# Fitting a minibinder to an S-protein homolog

How does a helix grip a row of strands that mixes serines, alanines and aromatic rings, with an acidic tail alongside? Any polar group it covers gives up water and needs something in return. This is the problem that our target, an S-protein homolog from Salicaceae, poses for an 82-residue minibinder. The structures and binding effects here, however plausible, are computed rather than measured.

Target sequence: MATDWIHFLLFFNFALCVLSARPIEDEAEQILPTVQIINSLPPNSPPLNVSCSSKNIKLGARSFSVGEAYEFKVKGKDIYSCAAQWQRYFESWHGFELPRDENHGAVYWLVKKDGFYRSWDKASWVLEDPWETE

Starting binder: MEQKVLRINARVIPYIQILDVKEQRGELTPQERFILTIYRRVWNFFQEVQREKRGGADPAYIEKKEGKAFKALQIILALLES

Each variant mutates the template, meaning the best binder so far.

## 1. Lys65Trp

Problem: Lys65, on binder helix 3, forms a salt bridge with target Glu132. Is a Lys65Trp variant at least as good as the template?

Solution: No, it is predicted to fall far short. No reliable pose emerges, but losing the charge pair and adding a bulky ring could both hurt.

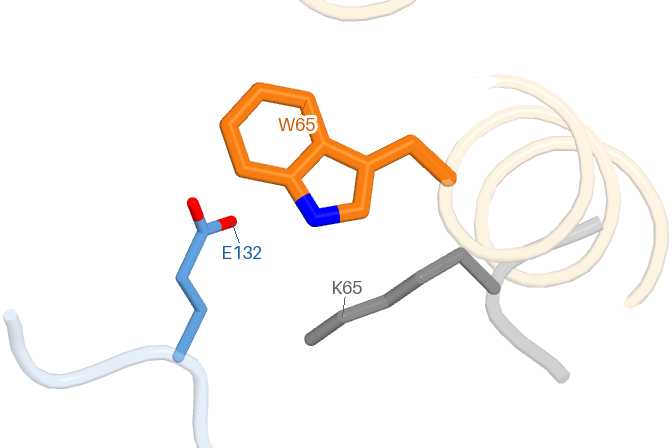
Lys65Trp beside target Glu132, with the old side chain gray, the new orange and the target blue. The close-ups each come from a single predicted structure, whose polar contacts are dashed; the text counts only contacts that most of the models share.

## 2. Arg41Met + Phe45Gly

Problem: On binder helix 2, Arg41 touches target Gln85, Arg88 and Phe90 and hydrogen-bonds to the Gln87 backbone. Binder Phe45 lies against target Phe90 and Glu132. What comes of Arg41Met + Phe45Gly?

Solution: Predicted binding drops. The pose is uncertain; glycine may remove packing and loosen the helix, but the mutations cannot be judged separately.

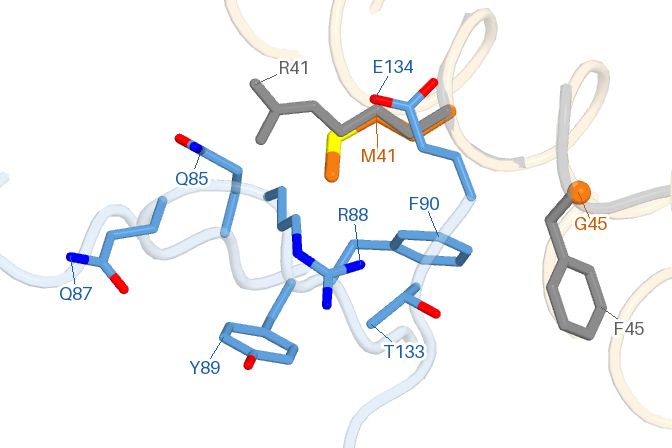
Arg41Met + Phe45Gly near target Gln85, Arg88 and Phe90.

## 3. Ser82Asp

Problem: The binder's terminal Ser82 hydrogen-bonds to target Ser53 and Lys58. Does Ser82Asp gain or lose affinity?

Solution: Neither; computed affinity is about the same, and the template stays. Aspartate still touches Lys58 without either hydrogen bond, suggesting those bonds matter little.

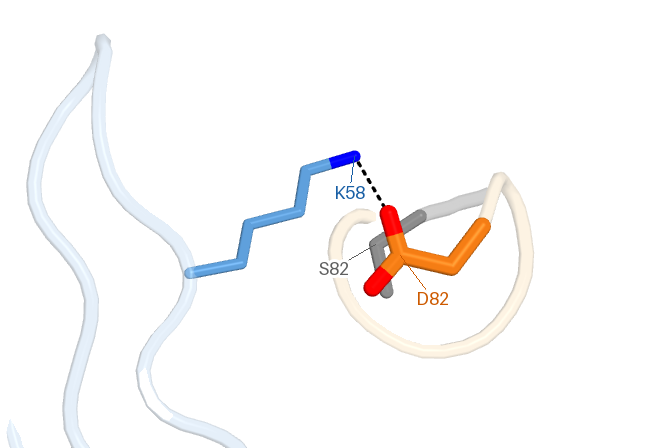
Ser82Asp beside target Lys58, with the old binder overlaid on the new pose.

## 4. Ile75Val

Problem: Binder Ile75, on helix 3, rests against target Ser81, Ser92 and Trp93. Is binding gained or reduced with Ile75Val?

Solution: Gained, by a large predicted margin, and this becomes the template. Valine sits against target Ser51, Ser81, Cys82 and Ala83, while binder Lys68 and Lys71 now reach target Ser92. The smaller side chain may let this template settle differently on the strands.

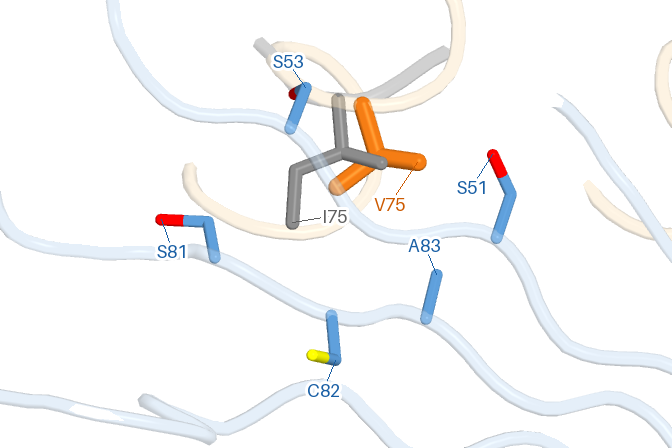
Ile75Val near target Ser51, Ser81, Cys82 and Ala83, with the old binder overlaid on the new pose.

## 5. Glu48Arg

Problem: Binder Glu48, on helix 2, has no lasting target contact. How does Glu48Arg affect binding strength?

Solution: Modelled strength increases, and the mutation is kept. Arginine hydrogen-bonds to the backbone of target Thr133 and Glu134. A positive charge probably also suits this acidic tail better.

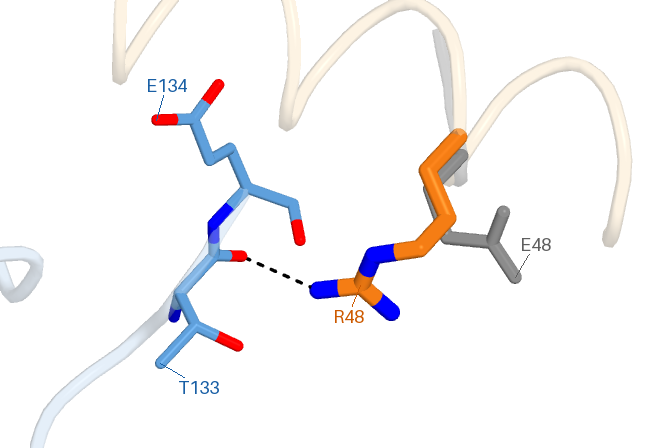
Glu48Arg beside target Thr133 and Glu134.

## 6. Arg48Glu + Lys68Ile

Problem: Binder Arg48 holds that tail, while Lys68, on helix 3, forms salt bridges with target Glu91, Asp129 and Glu132. Would Arg48Glu + Lys68Ile outcompete the template?

Solution: No, it is expected to lose badly. Glutamate lets go of the tail, undoing the previous gain. Isoleucine still touches the acidic patch but cannot pair with its charges, probably compounding the loss.

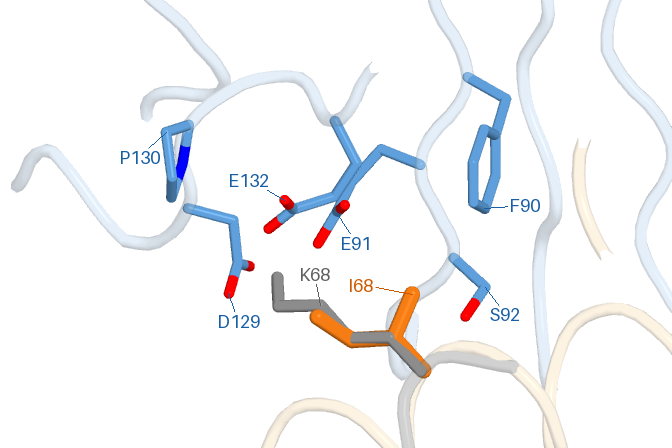
Lys68Ile among target Phe90, Glu91, Asp129 and Glu132.

## 7. Phe34Leu + Asn44Tyr

Problem: On helix 2, binder Phe34 covers target Asn49, Ser51, Ala61 and Gln85, and binder Asn44 hydrogen-bonds to target Glu134. Does Phe34Leu + Asn44Tyr at least match the template?

Solution: No, the prediction falls short. Leucine shifts toward target Arg62 and Ser63, and tyrosine touches Glu134 without the hydrogen bond. Either change could be responsible.

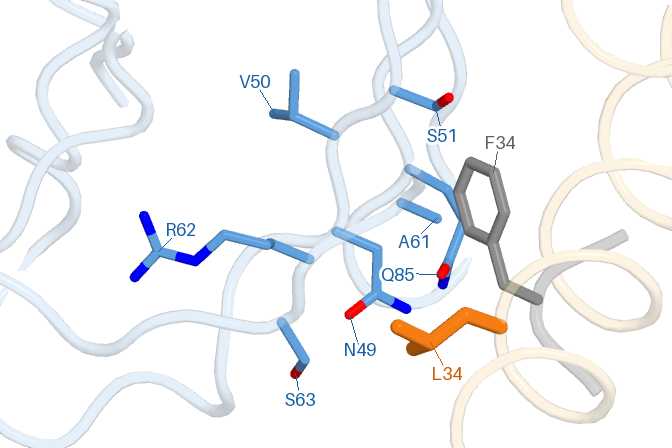
Phe34Leu near target Asn49, Ala61, Arg62 and Ser63.

## 8. Lys68Asn

Problem: Binder Lys68 pairs with target Glu91, Asp129 and Glu132. What is the outcome of Lys68Asn?

Solution: A reduction in computed binding. Asparagine keeps a backbone hydrogen bond with target Ser92 and bonds to Glu132, but neutral contacts apparently cannot replace the salt bridges.

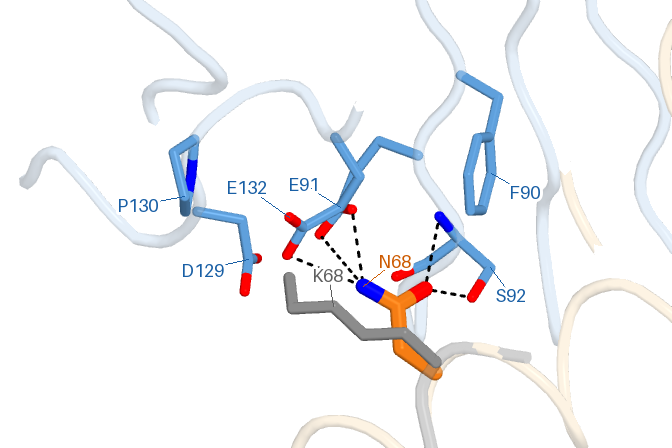
Lys68Asn among target Glu91, Ser92, Asp129 and Glu132.

## 9. Leu79His

Problem: Binder Leu79, late in helix 3, nestles against target Ser51, Gly60 and Ala61. Does Leu79His gain or lose affinity?

Solution: It loses a great deal of predicted affinity. Histidine hydrogen-bonds to Ser51 but leaves Ala61, suggesting that nonpolar fit matters more here than an added polar bond.

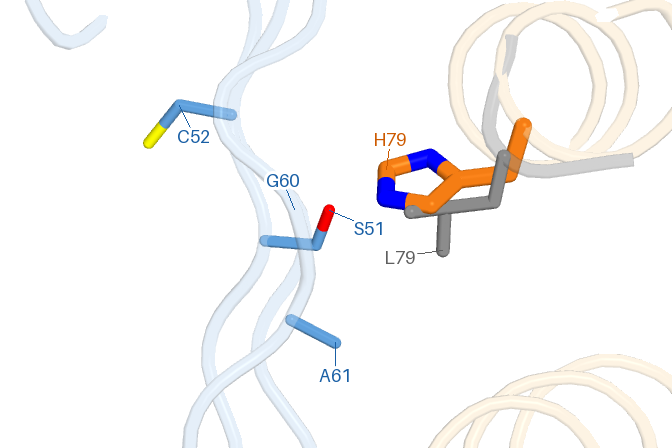
Leu79His beside target Ser51, Gly60 and Ala61.

## 10. Lys71Phe

Problem: Binder Lys71, on helix 3, lies along target Ser92, Trp93 and His94. Is binding gained or reduced with Lys71Phe?

Solution: Reduced, the prediction says. Phenylalanine touches the same residues, so these contacts do not explain the loss.

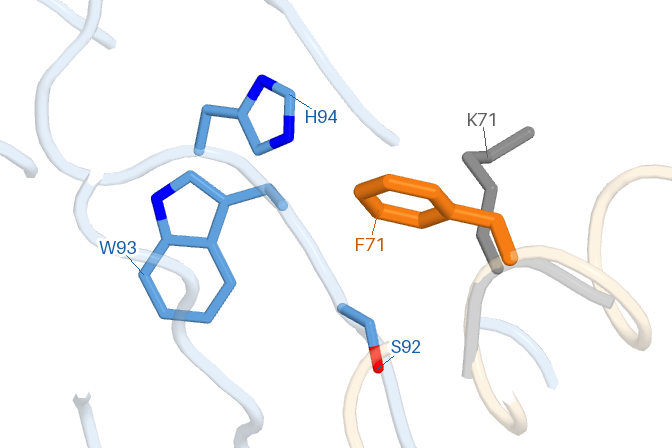
Lys71Phe beside target Ser92, Trp93 and His94, with the old binder overlaid on the new pose.

## 11. Val75Ser

Problem: Binder Val75 sits on target Ser51, Ser81, Cys82 and Ala83. What does Val75Ser do to binding strength?

Solution: Modelled strength decreases sharply. Serine abandons that patch for a hydrogen bond to target Ser92, probably a poor exchange for nonpolar packing.

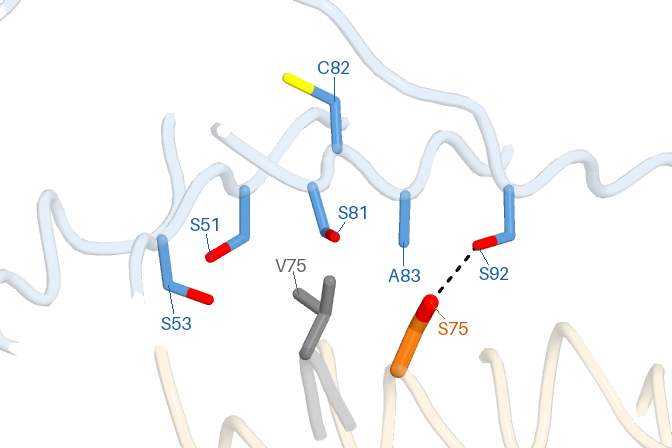
Val75Ser near target Ser51, Ser81, Ala83 and Ser92.

## 12. Phe45Leu + Ala78Leu

Problem: Binder Phe45 contacts target Phe90, Glu132 and Thr133, and binder Ala78, on helix 3, meets target Lys58. Would Phe45Leu + Ala78Leu outcompete the template?

Solution: No, it is expected to lose heavily. Leu45 retains only Phe90, and Leu78 moves to target Ser53 and Ser54. Lost tail contact, added bulk at position 78, or both may be responsible.

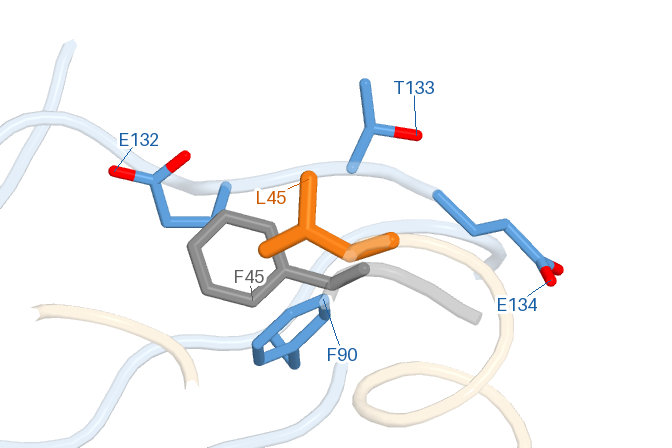
Phe45Leu near target Phe90, Glu132 and Thr133.

## 13. Val42Met + Asn44Lys

Problem: On helix 2, binder Val42 touches target Phe90, and binder Asn44 bonds to target Glu134. Is Val42Met + Asn44Lys at least as good as the template?

Solution: Yes, it is predicted to roughly match it, though the template stays. Methionine still touches Phe90, and lysine forms a salt bridge with Glu134, perhaps swapping comparable interactions.

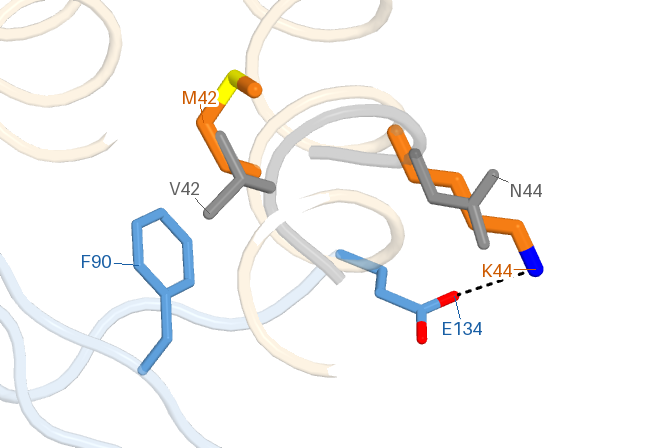
Val42Met + Asn44Lys beside target Phe90 and Glu134.

## 14. Lys68Tyr

Problem: Binder Lys68 engages target Glu91, Ser92, Asp129 and Glu132. What follows from Lys68Tyr?

Solution: A large reduction in predicted binding. Tyrosine touches only Glu132; a bulky neutral ring seems ill suited to clustered carboxylates.

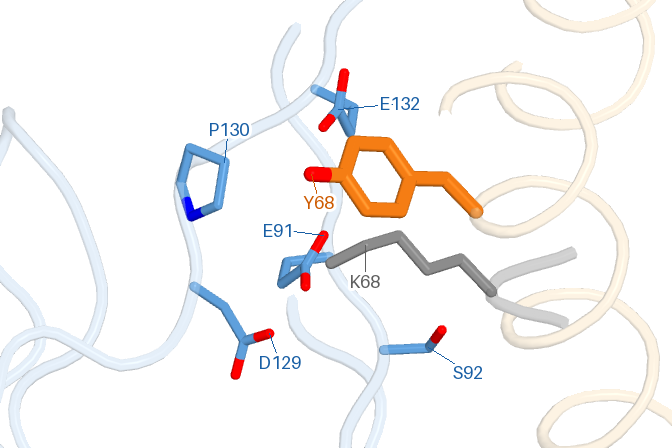
Lys68Tyr among target Glu91, Asp129 and Glu132.

## 15. Lys68Arg + Leu79Glu

Problem: Binder Lys68 pairs with those same acids, while binder Leu79 covers target Ser51, Gly60 and Ala61. Does Lys68Arg + Leu79Glu gain or lose affinity?

Solution: Computed affinity falls steeply. Arginine preserves the salt bridges, and glutamate hydrogen-bonds to Ser51 and the Gly60 and Ala61 backbone. Stripping water from glutamate is the likelier cost, although neither mutation is tested alone.

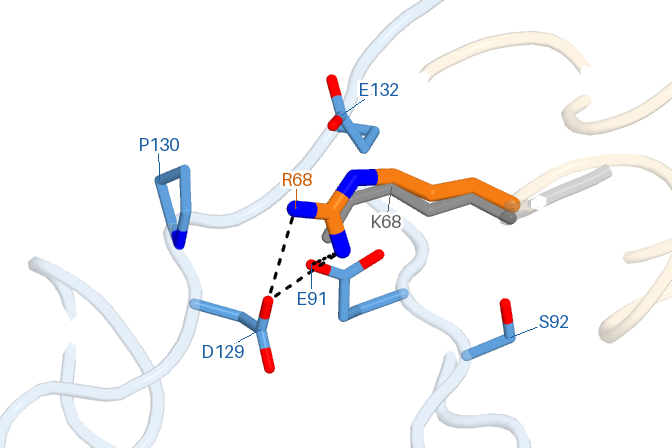
Lys68Arg among target Glu91, Asp129 and Glu132.

## 16. Gln17Arg + Lys71Ile

Problem: Binder Gln17, on helix 1, makes no persistent contact, while binder Lys71 lines target Ser92, Trp93 and His94. Is binding gained or reduced with Gln17Arg + Lys71Ile?

Solution: Predicted binding is gained, and both mutations enter the template. Arg17 stays off the interface, while Ile71 adds target Ser81. A branched side chain may fit better than the earlier ring, though arginine could contribute indirectly.

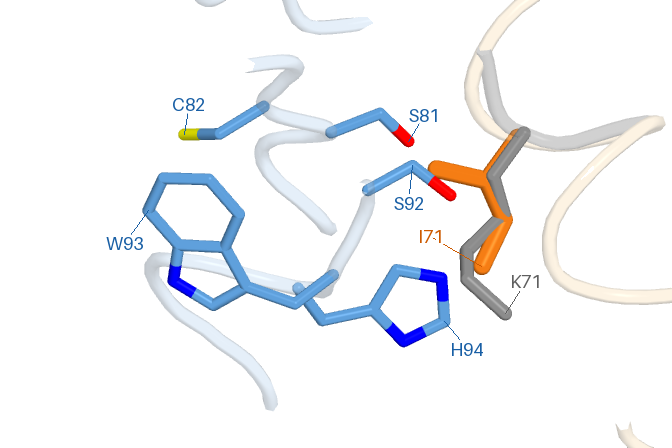
Lys71Ile near target Ser81, Ser92, Trp93 and His94.

## 17. Arg41Met + Val75Ile

Problem: Binder Arg41 contacts target Gln85, Gln87 and Arg88, and binder Val75 occupies the patch around target Cys82. How does Arg41Met + Val75Ile affect binding strength?

Solution: Modelled strength is essentially unaffected, so the template stays. Methionine reaches target Tyr89 and Phe90, and isoleucine keeps valine's contacts while adding target Cys52 and Ser53. Isoleucine may be tolerated in this pose, or methionine may offset its cost.

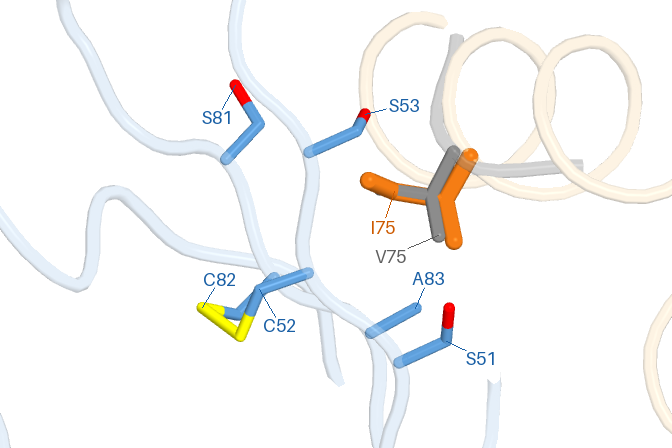
Val75Ile near target Ser51, Cys52, Ser53 and Cys82.

## 18. Gln31Ile + Phe45Val

Problem: Binder Gln31, on helix 2, grazes target Gly60 and Ala61, while binder Phe45 meets target Phe90, Glu132 and Thr133. Would Gln31Ile + Phe45Val outcompete the template?

Solution: Plausibly not; they are predicted to be evenly matched, and the template stays. Ile31 finds no stable partner, while Val45 touches target Phe90, Glu132 and Glu134. Position 45 may not need a ring.

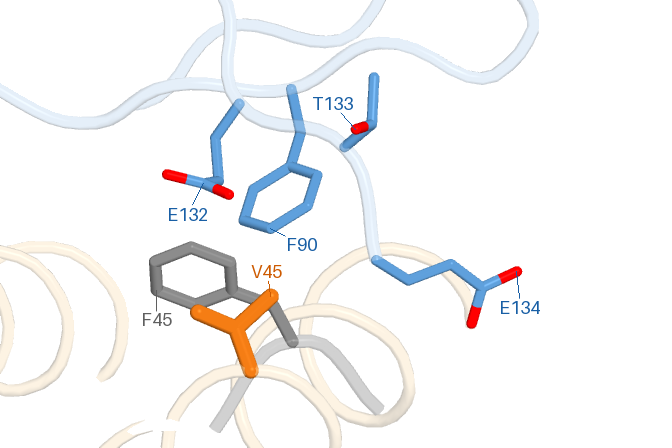
Phe45Val near target Phe90, Glu132 and Glu134.

## 19. Ile38Leu + Arg41Leu

Problem: Binder Ile38, on helix 2, touches target Ala83, Gln85 and Phe90, and binder Arg41 contacts target Gln85, Gln87 and Arg88. What comes of Ile38Leu + Arg41Leu?

Solution: An improvement in predicted binding, and both mutations are kept. Both leucines touch Phe90, and Leu41 also meets target Arg88 and Glu134. Better nonpolar cover of the ring may explain the gain, which belongs to the pair.

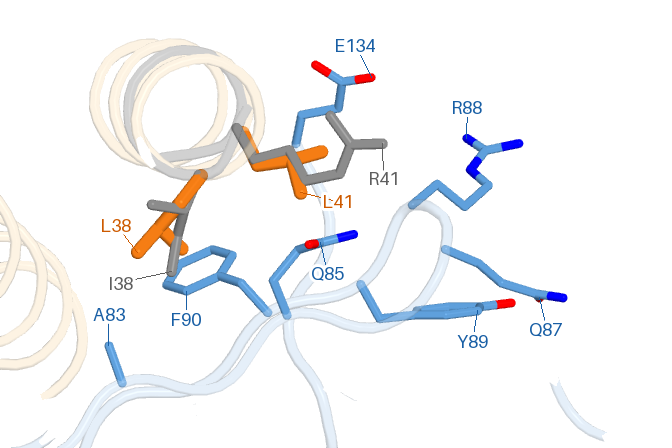
Ile38Leu + Arg41Leu near target Gln85, Arg88, Phe90 and Glu134.

## What this target wants

The best design is variant 19, carrying Gln17Arg + Ile38Leu + Arg41Leu + Glu48Arg + Lys71Ile + Ile75Val. It is predicted to bind far better than the start, with a confidently modelled interface.

Its sequence: MEQKVLRINARVIPYIRILDVKEQRGELTPQERFILTLYRLVWNFFQRVQREKRGGADPAYIEKKEGKAFIALQVILALLES

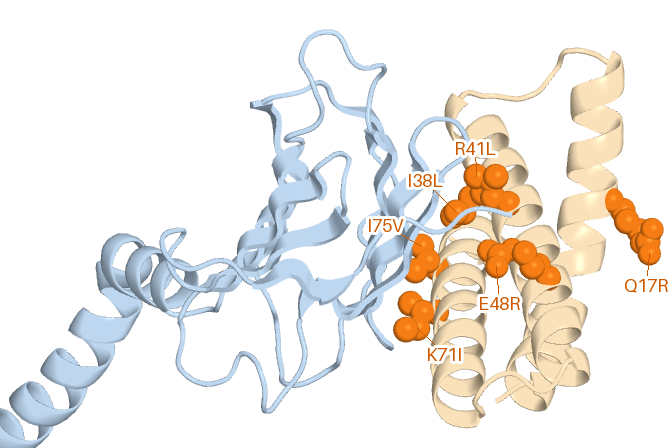
The final complex, with the target pale blue, the binder pale orange and side chains that differ from the start as orange spheres.

The predictions favor an interface carried by binder helices 2 and 3. On helix 2, they favor nonpolar side chains at 38, 41, 42 and 45 around target Phe90, with binder Phe34 across the neighboring strands, though this evidence comes from paired mutations. On helix 3, they favor aliphatic side chains: isoleucine at 71, compact valine at 75 and leucine at 79. Facing the target's acidic patch and tail, they favor positive charges at binder positions 48, 65 and 68.

They disfavor neutral replacements for the lysines at 65 and 68, an acid at 48, phenylalanine at 71, and polar side chains at 75 or 79, even ones that make new hydrogen bonds.